Client: The target is a bacterial acyl-CoA-binding protein, and its largely helical site mixes greasy and aromatic side chains with charges and amides. How can an antibody Fv cover the oily parts while satisfying the polar groups it takes out of water?

The target sequence is: MELSEQFNAASERVNHLPSRPSNDDLLALYGLYKQATEGDVTGERPGGFDFKAIAKYDAWKEVQGLSSEEAMQRYIALVDRLEQEA

The starting antibody is: VH: QVQLVESGGGVVRPGRSLRLSCAASGFTFSRYGMNWVRQAPGKGLEWVAYIRTSGSEKYYRDSVKGRFTISRDDSKNTLYLQMNSLRTEDTAVYYCARNMPNRYLAPFLNGDGAVWGLGTTVTVSS VL: DIVMTQSPLSLSVTPGEPASISCRSSQSLLRSGGESLVDWYLQKPGHSPQLLIYLNSNRASGVPDRFSGSGSGTEYTLKISRVEAEDVGVYYCMQDLQIRRTFGQGTKLEIK

Here is the predicted structure of the unmutated complex.
Amino acid sequence: MELSEQFNAASERVNHLPSRPSNDDLLALYGLYKQATEGDVTGERPGGFDFKAIAKYDAWKEVQGLSSEEAMQRYIALVDRLEQEA
Amino acid sequence: QVQLVESGGGVVRPGRSLRLSCAASGFTFSRYGMNWVRQAPGKGLEWVAYIRTSGSEKYYRDSVKGRFTISRDDSKNTLYLQMNSLRTEDTAVYYCARNMPNRYLAPFLNGDGAVWGLGTTVTVSS
Amino acid sequence: DIVMTQSPLSLSVTPGEPASISCRSSQSLLRSGGESLVDWYLQKPGHSPQLLIYLNSNRASGVPDRFSGSGSGTEYTLKISRVEAEDVGVYYCMQDLQIRRTFGQGTKLEIK
């Protein structure tokens, strides 16, 4: 199975996790997903009291510089771990 | 703009075949599992079939299993339903529907949830 | 398959008054971690279904806050705090626990 197919399948598998992932794990999944599909984070860090937007930006920035391939691999590994720990 | 457009419906006699298509646009089609859902005239919604990303697995309601085949062509952003051995009880509006891709990430991705097409009508009558 | 049973099947409401629709599942839709895998849809006359509520209690984008979902286990409720003319249509609950999704029979909401 090609890496991109494994990545797409992993994204589907998250829907069937036996319990909701922690907020930290959800942000890690988000950052890796954005890096894998869109590349490095763009734009300015959000300001003000929009804590959700800030957390999203920071999670994506944390993984900037990863290739699409490496981001996909880390995403799949995180989903695998979440499935095992559930 | 996320959009799903069904086609291929029509009026046919029992025992005949039809092939439905669903053209997808405004999103990366290959990342989503896809459904067919139908609605008989004056009746409720009934799930028909589901296909995973890459087409790796296919699922059917029991009443269509063996007669209907769901498939996808990711290079054309198109979902299909091949309907063989049609019966009068298959008469319905058929919708294609994209599932919520990751319900836990939906708040983060600013994407729409489930997306449905406008439907295409299949009438099976003698 | 998980059977979803809606009540009432038909509801006639005076504008401005509340409405409540129940949905019962043949098995629990509550997942460990506390999430219930039930969605609610509205099909307005002549339109395709639109998502209202996902994961039992989350409103989809653009859905007014007069719509709310609640419940747990095998019993779920959609409430409309103040019914408006635009709310006319058929409401469906759907379980999303299994890939083989199933819908309730629908509840037709009309204005008196």

Consultant: We can judge each mutant against the running best, initially the starting antibody. All structures here are computed, so every effect on binding is a prediction rather than a measurement. Numbering is sequential along each chain, with no antibody scheme.

Client: Heavy Arg31 touches target Asn8 and Thr37, heavy Asn102 meets target Val14, and heavy Leu105 rests against target Leu26, Leu29 and Tyr30. Does heavy R31K+N102W+L105G retain, exceed or fall short of the binding of the running best?

Consultant: It is predicted to fall short, with no reliable placement on the target. Glycine may give up hydrophobic contact and tryptophan may crowd the site, but their effects cannot be separated.

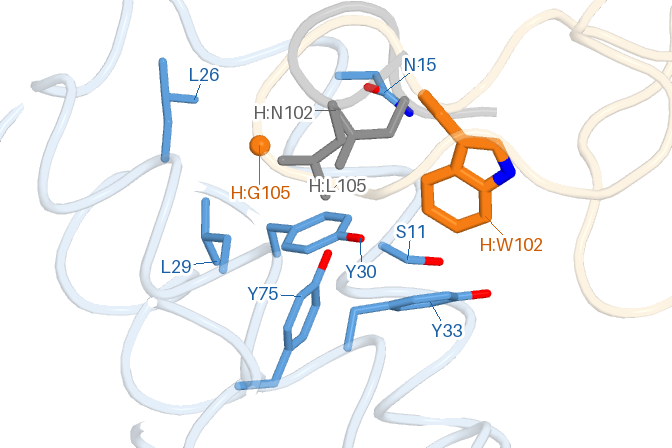
Heavy N102W and L105G are shown with target Ser11, Leu26, Tyr30 and Tyr33, with old side chains gray, new ones orange and target residues blue. These views use one predicted model apiece and draw its polar contacts as dashes; the text goes by what most predictions agree on, which may be fewer bonds.

Client: Heavy N102K+F108R comes with light R31G. Besides the Val14 contact, this involves heavy Phe108, against target Leu26, Tyr30, Lys52 and Lys56, and light Arg31, against target Leu17 and Pro18. Would you keep or drop it?

Consultant: Drop it; predicted binding suffers, and the pose is uncertain. One possible cause is swapping a well-packed ring for a positive charge beside two lysines.

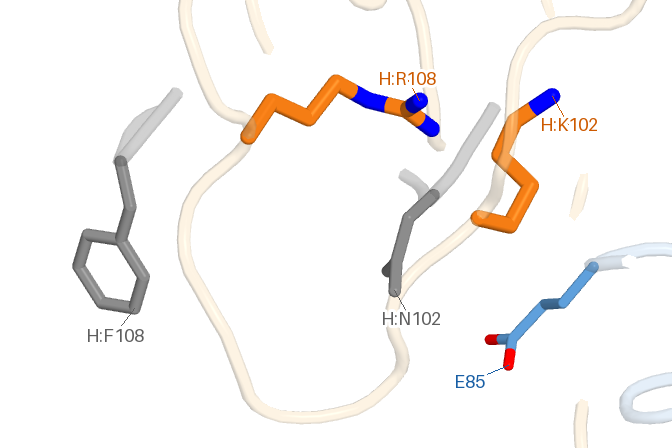
Heavy F108R and N102K appear with target Glu85, the old binder overlaid on the new pose.

Client: Heavy Leu109 lies against target Tyr30 and Tyr33. Would L109F be a step backward?

Consultant: No, the prediction is more like standing still, so leucine stays. Phenylalanine meets the same tyrosines while heavy Leu105 loses target Tyr30, suggesting that extra bulk merely redistributes the packing.

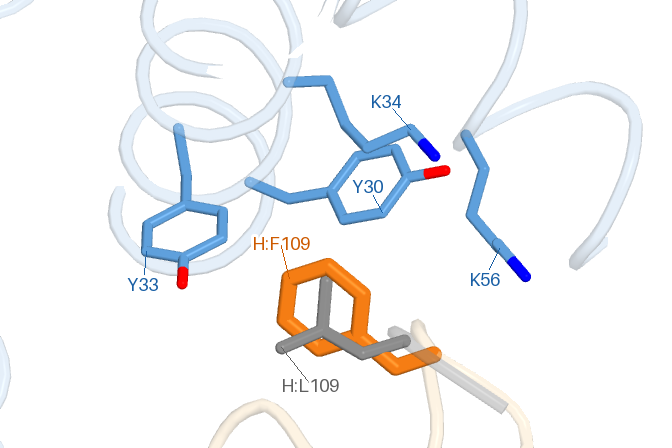
Heavy L109F is shown with target Tyr30, Tyr33, Lys34 and Lys56.

Client: How does heavy R31I alone, replacing the arginine against target Asn8 and Thr37, compare with the running best in affinity?

Consultant: It falls short in the predictions, and its contacts are unresolved. A branched hydrocarbon probably suits these polar neighbours less than flexible arginine does.

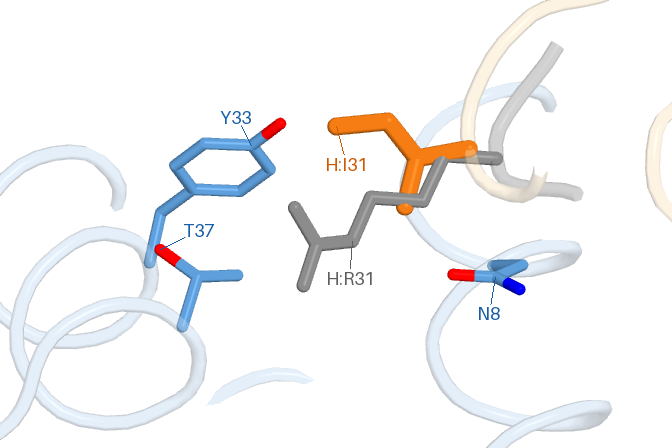
Heavy R31I is shown with target Asn8, Tyr33 and Thr37.

Client: Heavy Arg52 forms a salt bridge with target Glu12. How would binding shift with R52F?

Consultant: It is expected to weaken. No dependable pose emerges, but phenylalanine cannot pair with a carboxylate, which may explain the loss.

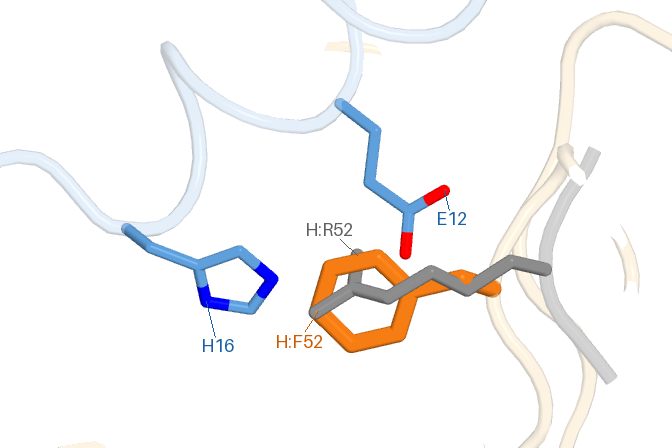
Heavy R52F appears with target Glu12 and His16.

Client: Tell me whether heavy N102F, at the asparagine touching target Val14, gains or loses affinity.

Consultant: It loses predicted affinity, and the geometry is unclear. Although valine might seem to invite a hydrophobic partner, the ring may be too large or too nonpolar here.

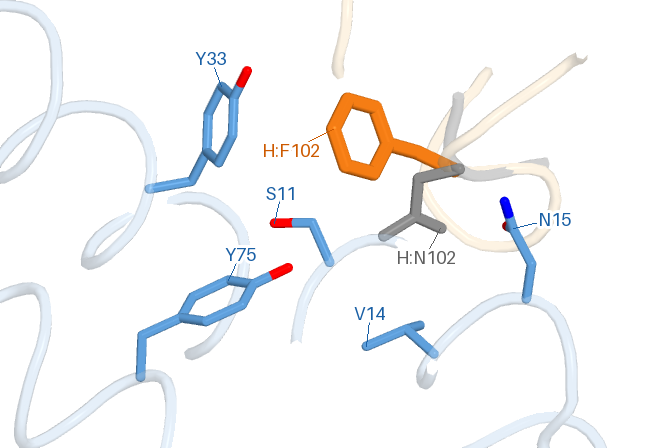
Heavy N102F is drawn with target Ser11, Val14, Asn15, Tyr33 and Tyr75.

Client: Consider heavy R52K+R103L with light G33A. Heavy Arg52 pairs with target Glu12, heavy Arg103 hydrogen-bonds to target Asn15 through both backbone and side chain, and light Gly33 grazes target Ser19. Does this mutant match, exceed or trail the running best?

Consultant: Its predicted binding far exceeds it, so all three substitutions carry forward. Heavy Leu103 keeps the backbone bond and packing at Asn15, light Ala33 settles against Ser19, and heavy Lys52 only brushes Glu12. Heavy Asn102 gains hydrogen bonds to target Ser11, and heavy Leu105 reaches target Tyr33. Meanwhile heavy Arg31, Tyr50 and Ser54 lose their contacts with target Asn8, Glu12 and Glu5, respectively. Better seating of the CDR-H3 loop may outweigh the lost salt bridge, but no single substitution can take the credit.

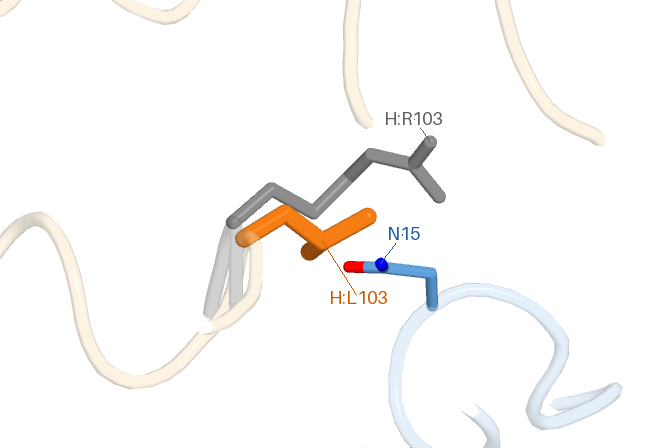
Heavy R103L is shown with target Asn15.

Client: Heavy Lys52 now makes only glancing contact with target Glu12. Would you keep or drop K52Y?

Consultant: Drop it; modelled binding suffers badly, with no trustworthy pose. Both aromatics tried here lose, suggesting that a flexible positive side chain suits this acidic spot even without a salt bridge.

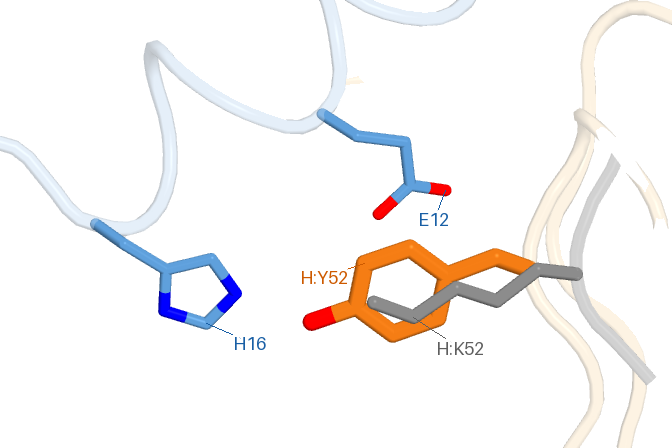
Heavy K52Y appears with target Glu12 and His16.

Client: Heavy Arg31 still touches target Thr37. Would heavy R31H be a step backward?

Consultant: Yes, predicted binding worsens. Histidine keeps Thr37, adds target Phe7 and hydrogen-bonds to target Asn8, but heavy Thr53 loses its backbone bond and packing with target Glu12. The local gains seem to cost more elsewhere.

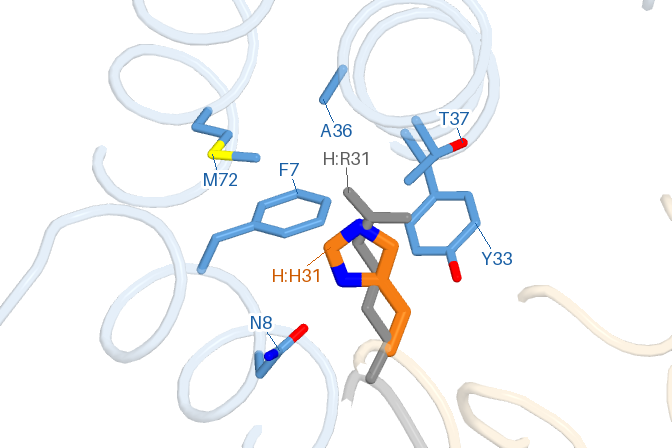
Heavy R31H is drawn with target residues including Phe7, Asn8 and Thr37.

Client: Heavy Phe108 sits among target Leu26, Leu27, Tyr30 and Lys56, its backbone hydrogen-bonded to that lysine. How does F108Y compare with the running best?

Consultant: Its computed affinity falls far short, and its placement is doubtful. Tyrosine adds only a hydroxyl, so this mostly nonpolar patch may offer that group neither room nor a partner.

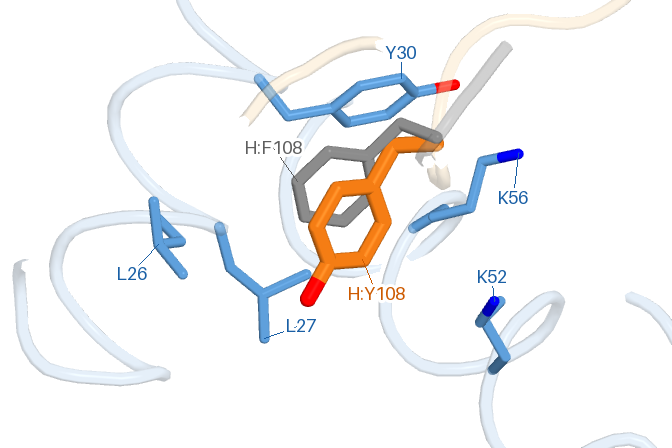
Heavy F108Y is shown with target Leu26, Leu27, Tyr30, Lys52 and Lys56.

Client: Heavy Asn102 now hydrogen-bonds to target Ser11 and Tyr75 while touching Val14. How would N102L shift binding?

Consultant: It is predicted to weaken sharply, leaving no clear pose. Leucine is close to asparagine in size but cannot make its side-chain hydrogen bonds, so the amide probably matters as well as compactness.

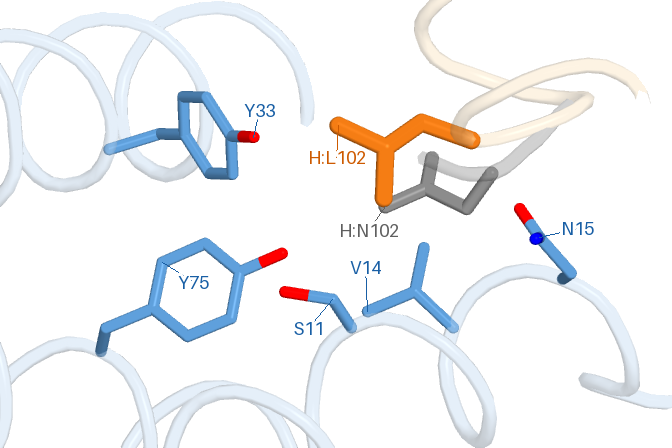
Heavy N102L appears with target Ser11, Val14, Asn15, Tyr33 and Tyr75.

Client: Heavy Arg31 and Leu103 contact target Thr37 and Asn15, respectively, and heavy Tyr104 spans target Val14, Arg20, Pro21 and Leu26. Does heavy R31N+L103D+Y104P gain or lose affinity?

Consultant: It loses a great deal in the predictions, and no contacts can be assigned. Proline removes a broad ring and constrains the backbone, while aspartate is costly to take out of water. Any of the three substitutions could contribute.

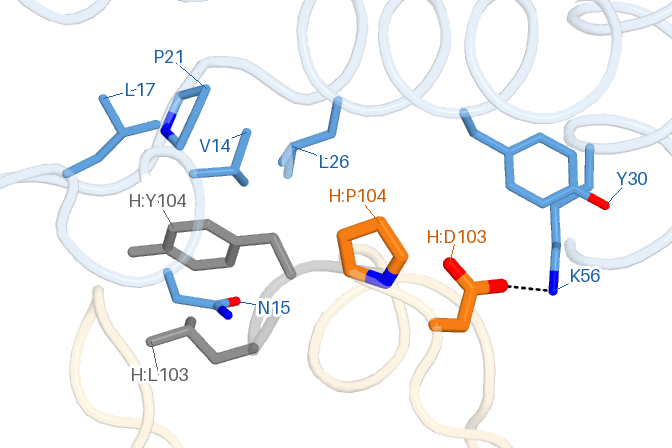
Heavy Y104P and L103D are drawn with target residues including Val14, Asn15, Pro21 and Leu26.

Client: Take heavy S30H+L103N with light S32I. The backbones of heavy Ser30 and Leu103 bond to target Asn8 and Asn15, respectively, and light Ser32 skims target Pro18. Does it retain, exceed or fall short of the running best's binding?

Consultant: It is predicted to fall far short, without a settled pose. Enlarging two serines may cause crowding, or leucine's packing may be missed; the cause remains open.

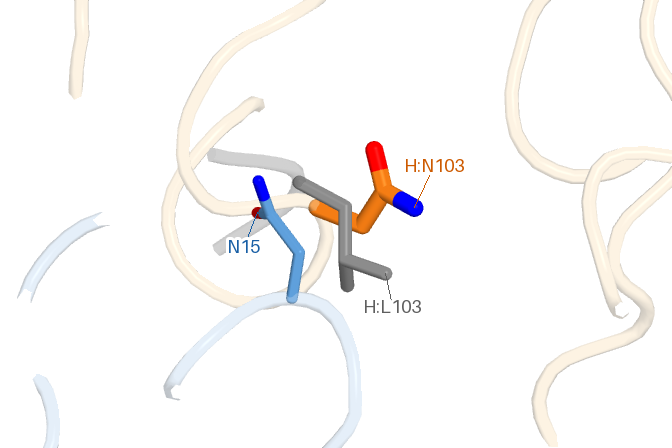
Heavy L103N is shown with target Asn15.

Client: Heavy Pro107 has no consistent contact with the target. Would you keep or drop P107W?

Consultant: Keep it; predicted binding improves greatly, making this the running best. Tryptophan lies against target Lys52 and hydrogen-bonds to it through the backbone. Heavy Asn110 also bonds to that lysine, and heavy Pro101 gains contacts with target Ser11 and Asn15, though heavy Asn102 loses its bond to target Tyr75. An indole suits lysine's long hydrocarbon stem, and removing proline may also let the loop settle.

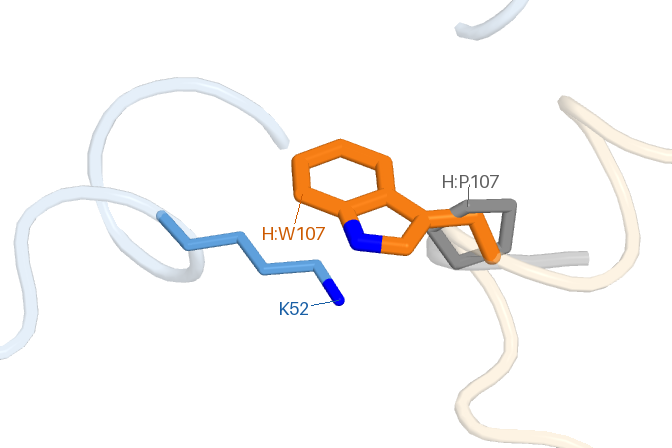
Heavy P107W appears with target Lys52.

Client: Heavy Leu105 touches target Tyr33, heavy Asn110 bonds to target Lys52, and light Arg31 bonds to the target backbone at Asn15 and Leu17. Would heavy L105A+N110V with light R31K be a step backward?

Consultant: Yes, modelled binding worsens greatly, and the arrangement is uncertain. Each substitution plausibly removes something: alanine lacks leucine's reach, valine has no amide, and lysine bridges carbonyls less readily than arginine.

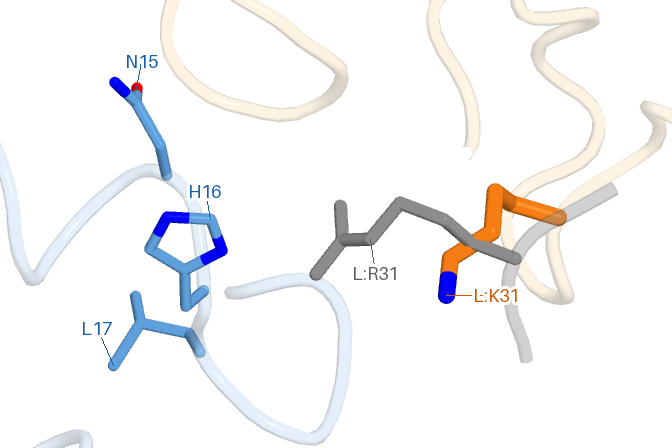
Light R31K is drawn with target Asn15, His16 and Leu17.

Client: Heavy Ser30, Leu103 and Asn110 hydrogen-bond to target Asn8, Asn15 and Lys52, respectively. How does heavy S30T+L103V+N110R compare with the running best?

Consultant: Its predicted affinity falls far short. Threonine scarcely reaches Asn8, valine keeps the backbone bond to Asn15 but loses the packing, and arginine finds no lasting partner, perhaps repelled by target Lys52. Heavy Thr53 also loses contacts with target Asn8 and Glu12. The blame may be shared.

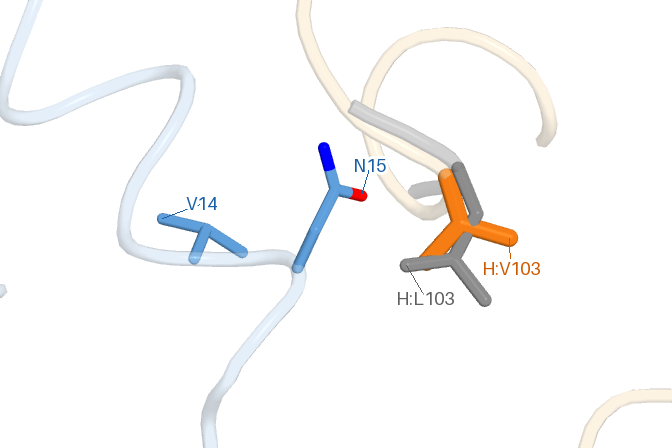
Heavy L103V is shown with target Val14 and Asn15.

Client: Which design is best overall?

Consultant: The one carrying heavy R52K+R103L+P107W and light G33A, predicted to bind far better than the start and with a confidently modelled interface. Its sequence is: VH: QVQLVESGGGVVRPGRSLRLSCAASGFTFSRYGMNWVRQAPGKGLEWVAYIKTSGSEKYYRDSVKGRFTISRDDSKNTLYLQMNSLRTEDTAVYYCARNMPNLYLAWFLNGDGAVWGLGTTVTVSS VL: DIVMTQSPLSLSVTPGEPASISCRSSQSLLRSAGESLVDWYLQKPGHSPQLLIYLNSNRASGVPDRFSGSGSGTEYTLKISRVEAEDVGVYYCMQDLQIRRTFGQGTKLEIK

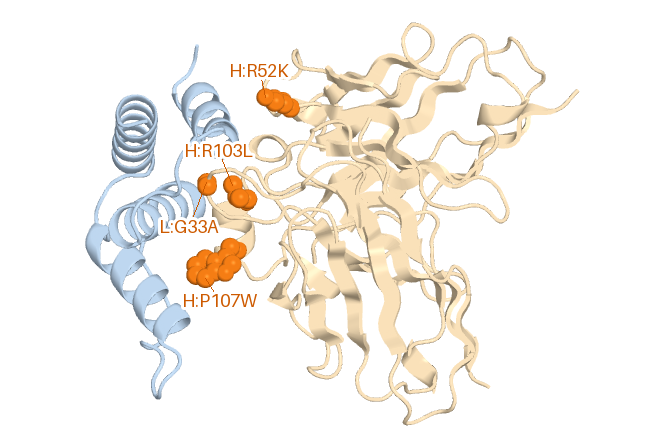
The whole final complex shows the target in pale blue, the binder in pale orange and side chains that differ from the start as orange spheres.

Client: What does this target want from a binder?

Consultant: The predictions favor a CDR-H3 that combines hydrophobic packing with well-placed amides. Heavy Tyr104 and Phe108 cover the patch around target Leu26, heavy Leu105 meets target Tyr33, and heavy Leu103 lies along target Asn15. Heavy Trp107 and Asn110 offer target Lys52 a ring and a hydrogen bond, while compact, polar heavy Asn102 serves target Ser11.

Around that loop, they favor small heavy Ser30 near target Asn8, heavy Thr53 and a positive heavy residue 52 near target Glu12, and arginine at position 31 of both chains. Preferences drawn only from combined substitutions, including all those on the light chain, are less certain. The clearest things to avoid are on the heavy chain: aromatics at 52, isoleucine or histidine at 31, hydrophobic replacements at 102, and a hydroxyl on the ring at 108.